Side chains at the interface of a minibinder and a Brevundimonas OmpA family protein

The surface that the binder covered on this OmpA family protein from Brevundimonas consisted of an exposed strand edge, a neighboring helical stretch with aromatic and charged side chains, and a small hydrophobic patch from later in the chain. The binder was a minibinder of 67 residues. All structures and binding outcomes here came from computation, and none was measured.

Target sequence, possibly one domain of the protein: MSPDLMMAVVSAGLAQTAPLPPPPPPKPPLVHGYVYFESGSATPVRRYQIDPIEYLGPRVPTDSFVYVRGQTDTAGSEAFNQALAWKRAFAVADLLVLEGVDPRRIIVMSCGERLLNRSTADDTSDPLNRFVLFDWSSEPPRALASCPMKPYRR

Starting binder sequence: MEEVKETAEDYAEFMKSKGYKAEPTVRGEAVVVKATNKKGKIAYFMIYKEDGYVTFRSSEDLDLLLN

Here is the predicted structure of the unmutated complex.
């Protein structure tokens, strides 16, 4: 592993104007957590026992919805990949519940082979596209056109 | 950057609570946290801001992003 892998990931923040009274306490940040998978697998790659799920799960605000989006690369059929993306999303949701996230606030989504991290041709194996993304928001769920969603627990 | 640094330092303290040594290092717009377990096994975690989100990627993610 090389710590020098930082070359392409950049966003510039804007300086804030100075407030006169003490600022309010900072709000929790908006967070993305990525969990990756081997080809055809719904078992999260967890080579190390510390991962974003164990850190972020207990830190989910109690008034938030948690969105768990499963994704695949483009290798294989769309129907197979839709089903695989469901399994991946539920596997990560299971782990988040173990870390204390309220299952009634979890929304699982399957995007199949759509919404790729890295654009590829059809029928292409790409580890960067085999993932679950989870995050949270106080906003209620909105359906994505290409991503069926359902509550993790009714 | 300040939000990323605060989050990375908090994440490093979380790792220490799990028995890891944890060393955050600023690398451009990101912070890399080097975690070392009691057996000397090393993992890297990259924390950076992407589209307004604080994003966590593991050392395997970093390898995938480069290859």
């Amino acid at each position: 592993m090389s710590p020098d892998l930082m070359m392409a990931v950049v966003s510039a923040g804007l300086a804030q104007t100075a407030p006169l009274p003490p600022p309010p306490p900072p709000k929790p940040p908006l967070v993305h957590g990525y969990v990756y998978f081997e080809s055809g697998s719904a078992t999260p790659v967890r080579r190390y026992q510390i991962d974003p799920i164990e850190y972020l799960g207990p830190r989910v605000p109690t008034d938030s919805f948690v969105y768990v989006r499963g994704q695949t690369d483009t290798a294989g059929s769309e129907a197979f990949n839709q089903a695989l993306a469901w399994k991946r999303a539920f596997a990560v949701a299971d782990l988040l519940v173990l870390e204390g996230v309220d299952p009634r606030r979890i929304i699982v989504m399957s995007c199949g082979e759509r919404l790729l991290n890295r654009s590829t041709a059809d029928d292409t194996s790409d580890p960067l596209n085999r993932f679950v993304l989870f995050d949270w928001s106080s906003e209620p769920p909105r359906a994505l056109a290409s991503c069926p969603m359902k509550p993790y627990r009714r | 950057m300040e939000e990323v640094k605060e989050t990375a330092e908090d994440y490093a303290e979380f790792m220490k609570s799990k028995g890891y040594k944890a060393e955050p290092t600023v690398r451009g717009e990101a912070v890399v946290v080097k975690a070392t377990n009691k057996k000397g096994k090393i993992a890297y975690f990259m924390i950076y801001k992407e589209d307004g989100y604080v994003t966590f990627r593991s050392s395997e993610d970093l390898d995938l992003l480069l290859n």

In the starting model, the binder's fourth strand paired with the target's edge, V54 and F56 making backbone hydrogen bonds to target L30 and H32. The binder's first helix lay against target I50, E54, Y55 and R59, and its second helix reached target P127 and L128. Each trial made several substitutions in the running best, initially this starting design, and was compared with it.

Trial 1 combined E3R, R27L and G52M, after which predicted binding deteriorated sharply. Binder E3 and R27 had no stable target contacts, and G52 only grazed target L30. The variant could not be placed reliably, and the old contacts did not explain why. Glycine allows backbone angles that methionine disfavors, so the binder's turn may have suffered.

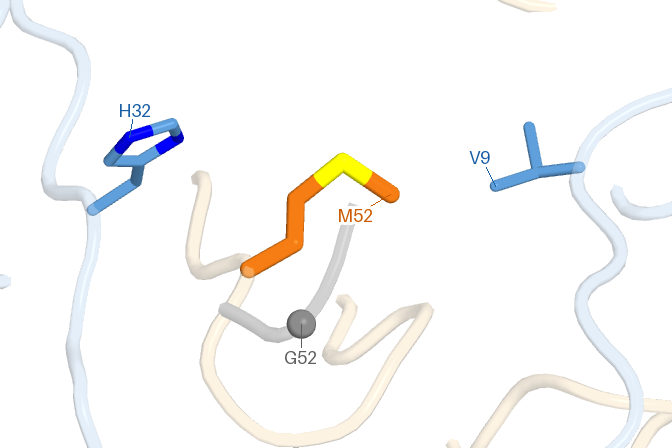
G52M overlaid on the earlier pose near target V9 and H32, with the old side chain gray, the new one orange and target residues blue. These views use one predicted model apiece and draw its polar contacts as dashes; the discussion ignores those that don't recur across predictions.

Trial 2 introduced I42L and R57W, and recognition of the target was expected to deteriorate greatly. Binder I42 had only brushed target Y48, whereas R57 had lain against target Y34 and hydrogen bonded to Y36. No dependable complex emerged. Arginine offers a flexible stem and a polar tip, a combination that rigid tryptophan probably could not imitate between these tyrosines.

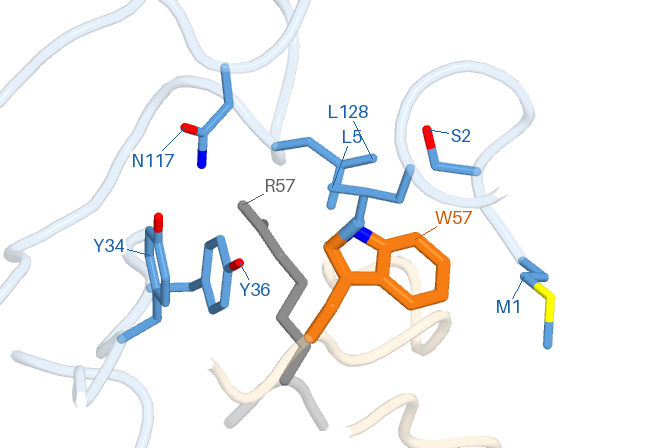
R57W with target Y34, Y36, N117 and L128.

In trial 3, the Y20L, F56Q and E60I variant was predicted to bind far worse, with no trustworthy pose. Binder Y20 had rested on target I50, and E60 had formed a salt bridge with target R47. Binder F56 had sat among target V31, P52, Y55 and L56. Placing a polar amide in that hydrophobic pocket was a plausible cause, although the salt bridge was removed too.

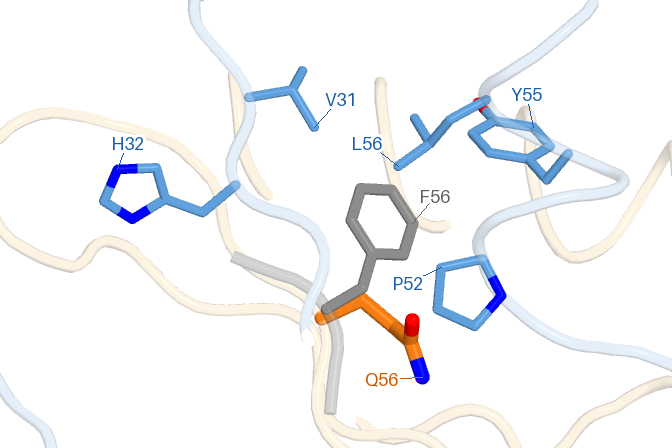
F56Q overlaid on the earlier pose among target V31, H32, P52, Y55 and L56.

Given Y11L and F56M in trial 4, the binder was predicted to bind worse, and its position became uncertain. Binder Y11 had leaned on target I50 and Y55, beside the pocket holding F56. Both replacements were hydrophobic but lacked a ring, suggesting that shape mattered around target Y55.

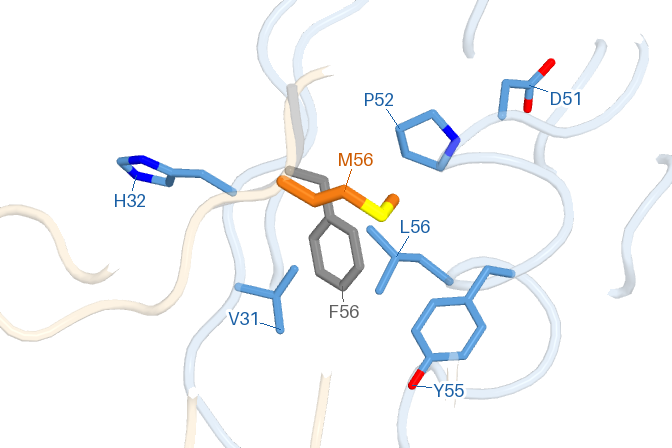
F56M overlaid on the earlier pose beside target V31, P52, Y55 and L56.

Relative to the running best, Y11H, R27W and S59H in trial 5 strongly disfavored the modelled complex, leaving no reliable arrangement. Of the original binder residues, only Y11 had made substantial contact; S59 merely skimmed target Y48. Histidine, smaller and more polar than tyrosine, may have covered target I50 and Y55 less well.

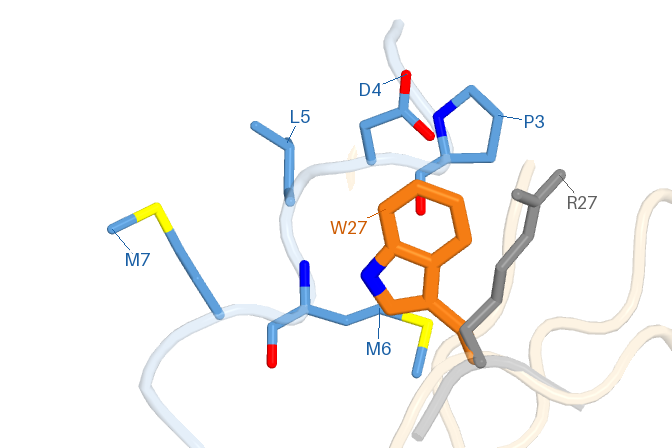
R27W overlaid on the earlier pose near target P3, D4, L5, M6 and M7.

After Y44W, R57I and L66M in trial 6, computed binding deteriorated greatly, and the pose was unresolved. Binder Y44 and L66 had no lasting target contacts, though they could have supported the fold. Isoleucine at binder position 57 could not supply the side-chain hydrogen bond to target Y36.

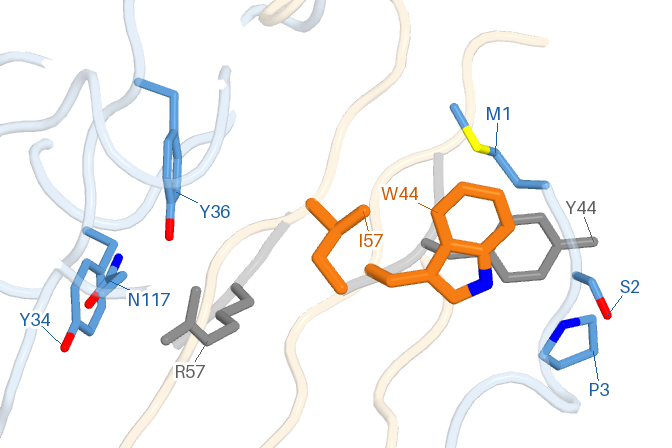
R57I and Y44W overlaid on the earlier pose near target Y34, Y36 and N117.

With Y20F, G28Y and D63W in trial 7, recognition was expected to deteriorate, and the binder had no convincing placement. Phenylalanine retained the ring with which binder Y20 had met target I50, while G28 and D63 had made no persistent target contacts. The contacts therefore offered little explanation.

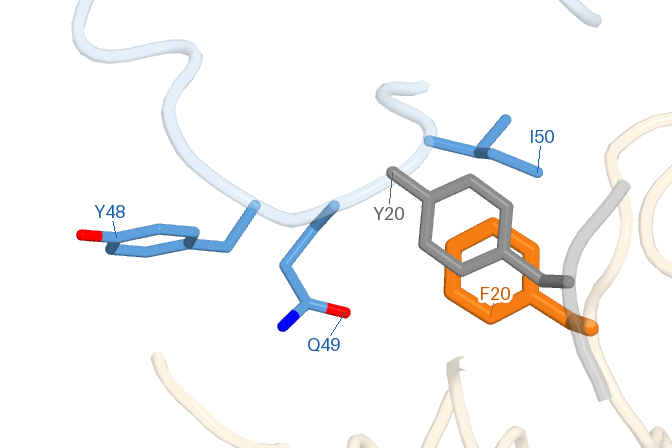
Y20F beside target Y48, Q49 and I50.

For the E3I and R57I variant of trial 8, the interface was predicted to bind far worse, again without a credible pose. Since binder E3 had not engaged the target steadily, suspicion fell on the loss of R57 and its bond to target Y36. R57I had now accompanied different partners with similar results, although it was never tested alone.

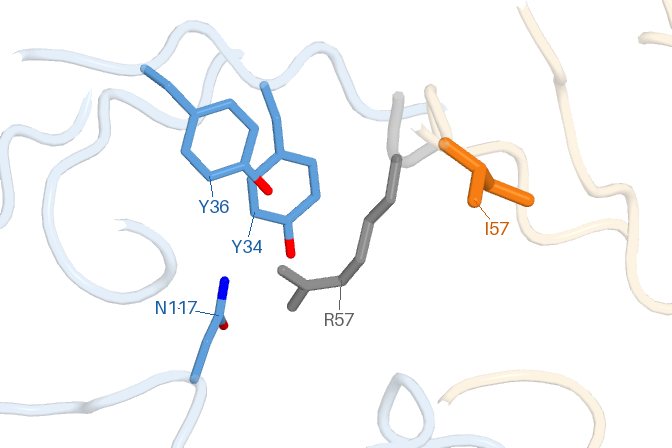
R57I with target Y34, Y36 and N117.

Given F45H and V54I in trial 9, the binder was predicted to bind better. Binder I54 preserved the backbone hydrogen bonds to target L30 and H32 and added packing against target P29. Isoleucine, like valine, suits a strand, but reaches slightly farther. Binder F45 had rested on target I50, whereas H45 lightly touched target Y48, D51 and P52, a partly polar setting that may have suited histidine. Their contributions could not be separated, and both substitutions entered the running best.

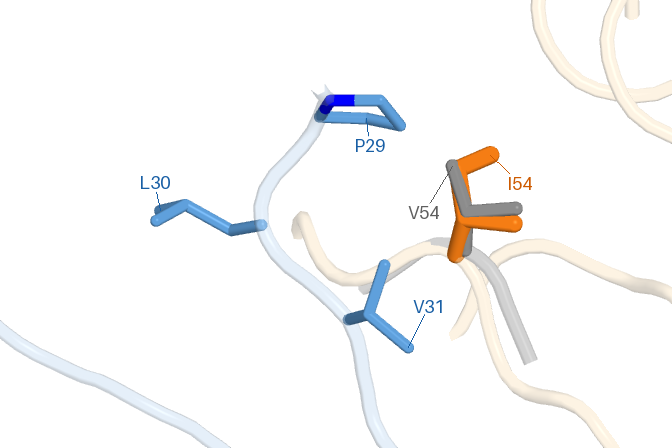
V54I beside target P29, L30 and V31.

In trial 10, T55P and L64M seemed to disfavor the modelled complex strongly, and no secure pose remained. Binder T55 had lain against target H32 and Y34, and L64 against target L128. Proline lacks a backbone amide hydrogen and fits poorly within strands, so it probably distorted the strand that paired with the target.

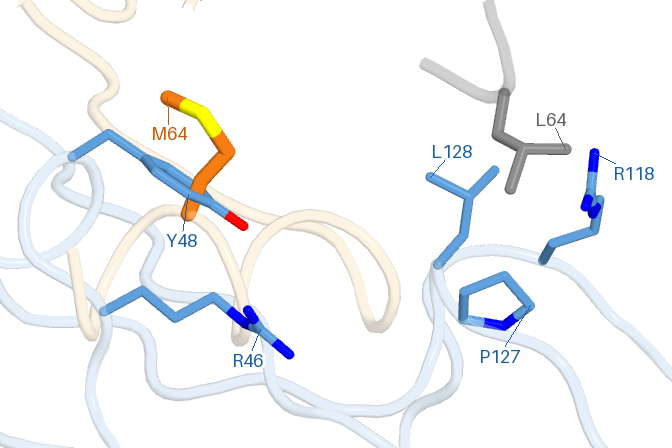
L64M overlaid on the earlier pose near target R118, P127 and L128.

After Y53R, E60D and N67R in trial 11, predicted binding improved greatly. Binder R53 kept the tyrosine's contacts with target L30 and H32, but not V31. Binder E60 had by then been paired with target R46; the shorter D60 retained that salt bridge and packing on target Y48, while losing a hydrogen bond to Y48. Binder R67 reached target L128, which N67 had not done, despite approaching the like-charged target R118.

Elsewhere, binder K18 gained a salt bridge to target D51, and S58 settled against target Y48. The gain may thus have reflected a better overall fit. All three substitutions were carried forward in the running best.

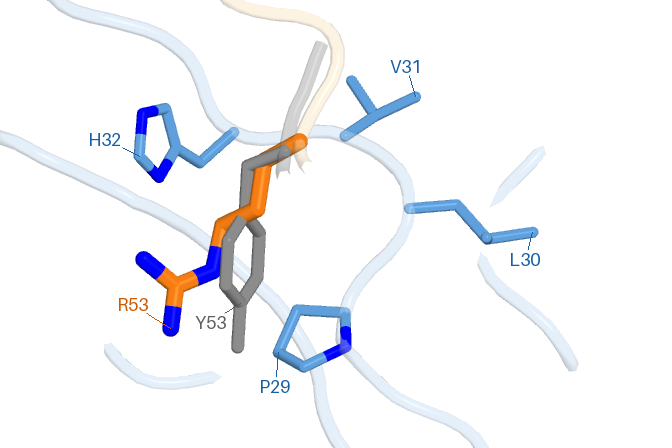
Y53R beside target P29, L30, V31 and H32.

With E50S and R53E in trial 12, recognition was expected to continue essentially unaltered. Binder S50 lost the glutamate's faint contact with target H32. Binder E53 still lay along target L30 and H32 and added a hydrogen bond to H32, while Y20 gained packing on target D51. Position 53 apparently tolerated either charge, perhaps because both side chains offered a nonpolar stem. The running best was unchanged.

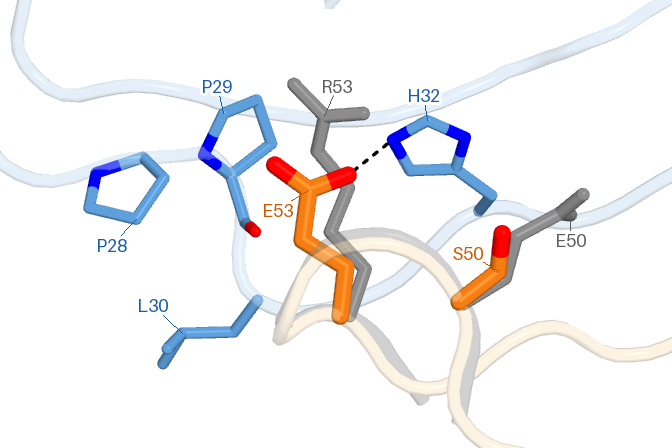
R53E and E50S near target P28, P29, L30 and H32.

The Y11F and F56N variant of trial 13 was predicted to bind far worse and could not be positioned with confidence. Binder Y11 had contacted target P52 and Y55, and phenylalanine kept its ring. The more drastic change was at binder position 56, where small, polar asparagine probably could not replace the packing against target Y55 and L56.

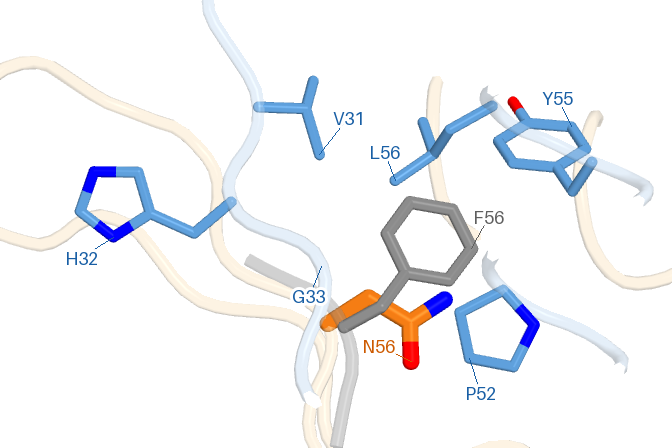
F56N among target V31, H32, P52, Y55 and L56.

Given S58M and L64A in trial 14, the binder was predicted to bind far worse. Binder S58 had contacted target Y48, and M58 extended to target Y36, D51 and P52 as well. However, A64 lost the leucine's hold on target P127 and L128. The binder's first helix also moved toward target I50, and Y11 left target P52. Crowding by methionine, the uncovered hydrophobic patch, or both could have outweighed the added contacts.

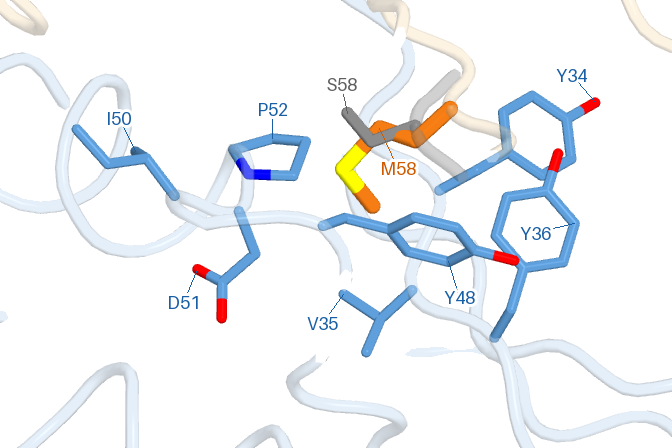
S58M among target Y36, Y48, D51 and P52.

In trial 15, M15K, K18Q and R57V seemed to disfavor the modelled complex. Binder K18 had formed salt bridges with target D51 and E54, whereas Q18 only hydrogen bonded to E54. Binder K15 kept the methionine's packing on target D51 and added a salt bridge, but lay near the positive target R47. Binder V57 still touched target Y34 and Y36 without the hydrogen bond. Binder Y20 also lost its bond to target D51, so the relocated charge apparently did not compensate for the polar contacts surrendered.

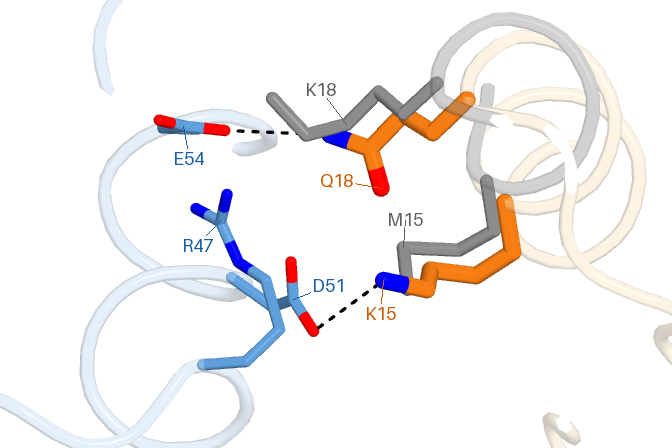
K18Q and M15K with target R47, D51 and E54.

After R53L, F56L and L64K in trial 16, computed binding deteriorated sharply, and the binder shifted position. Binder L53 now met target F80, L84 and K87, L56 met target T43 and A91, and K64 bonded to the backbone of target R154. These residues had left the strand edge, the pocket and the hydrophobic patch, which suggested that the original site no longer held them well.

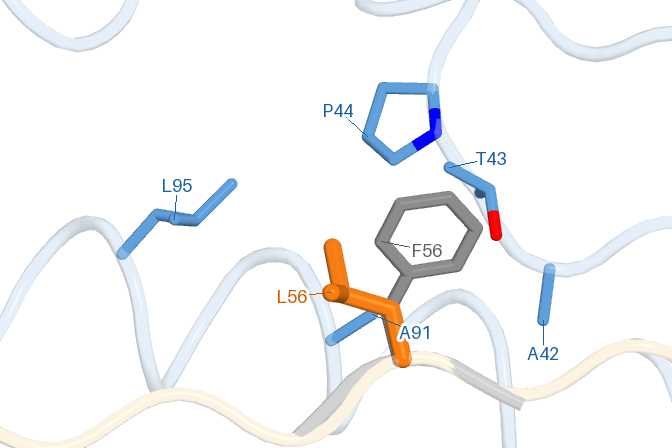
F56L with the binders superimposed near target T43, P44, A91 and L95.

With H45V and F56Q in trial 17, recognition was expected to deteriorate greatly, and no reliable complex was found. Binder H45 had by then been resting on target Y48 and P52, which shorter valine might not reach. Glutamine again replaced the ring against target Y55 and L56, consistent with that pocket preferring phenylalanine.

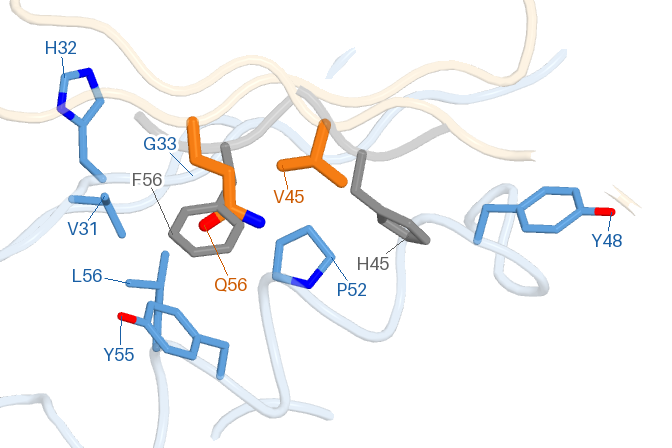
F56Q and H45V near target H32, Y48, P52, Y55 and L56.

For the K18T and L64A variant of trial 18, the interface was predicted to bind far worse. Binder T18 only brushed target I50, losing the salt bridges to target D51 and E54, and A64 again left target P127 and L128. Binder Y11 and H45 also slipped off target P52, although F56 gained contact there. Shortening side chains at separate parts of the interface probably loosened the whole fit.

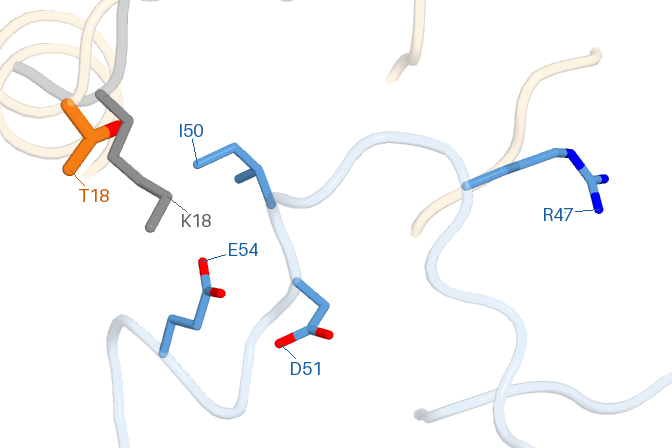
K18T near target R47, I50, D51 and E54.

The best design overall was that of trial 11, carrying F45H, Y53R, V54I, E60D and N67R. It had a confidently modelled interface and was predicted to bind far better than the start.

Final binder sequence: MEEVKETAEDYAEFMKSKGYKAEPTVRGEAVVVKATNKKGKIAYHMIYKEDGRITFRSSDDLDLLLR

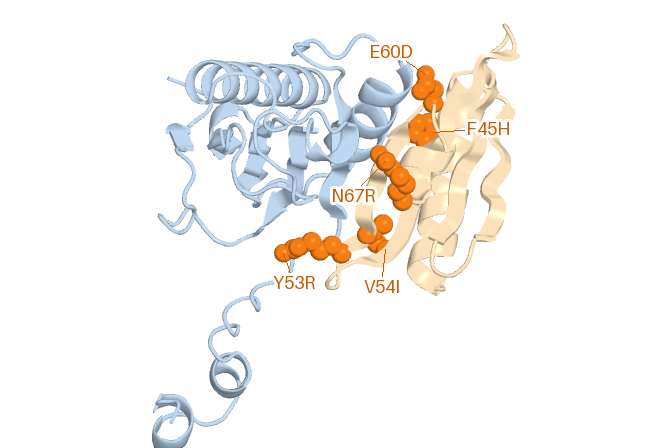
The whole final complex, with the target pale blue, the binder pale orange and side chains differing from the start as orange spheres.

Although no substitution was tested alone, the predictions favored an intact binder strand at positions 54 to 56, paired with target L30, H32 and Y34. They favored phenylalanine at binder position 56 against target Y55 and L56, arginine at 57 against target Y34 and Y36, and leucine at 64 over target P127 and L128. The target's helical stretch was best met by binder Y11 and F14 around target Y55, K18 between target D51 and E54, and acidic D10 and D60 opposite target R59 and R46. Binder H45, I54 and R67 belonged to the favored combination, and position 53 accepted either charge.

The predictions argued against proline in the pairing strand, nonaromatic residues at binder position 56, hydrophobic replacements at 57, and shortening 18 or 64. They also suggested caution with bulk at 58 and at the binder's loop glycines.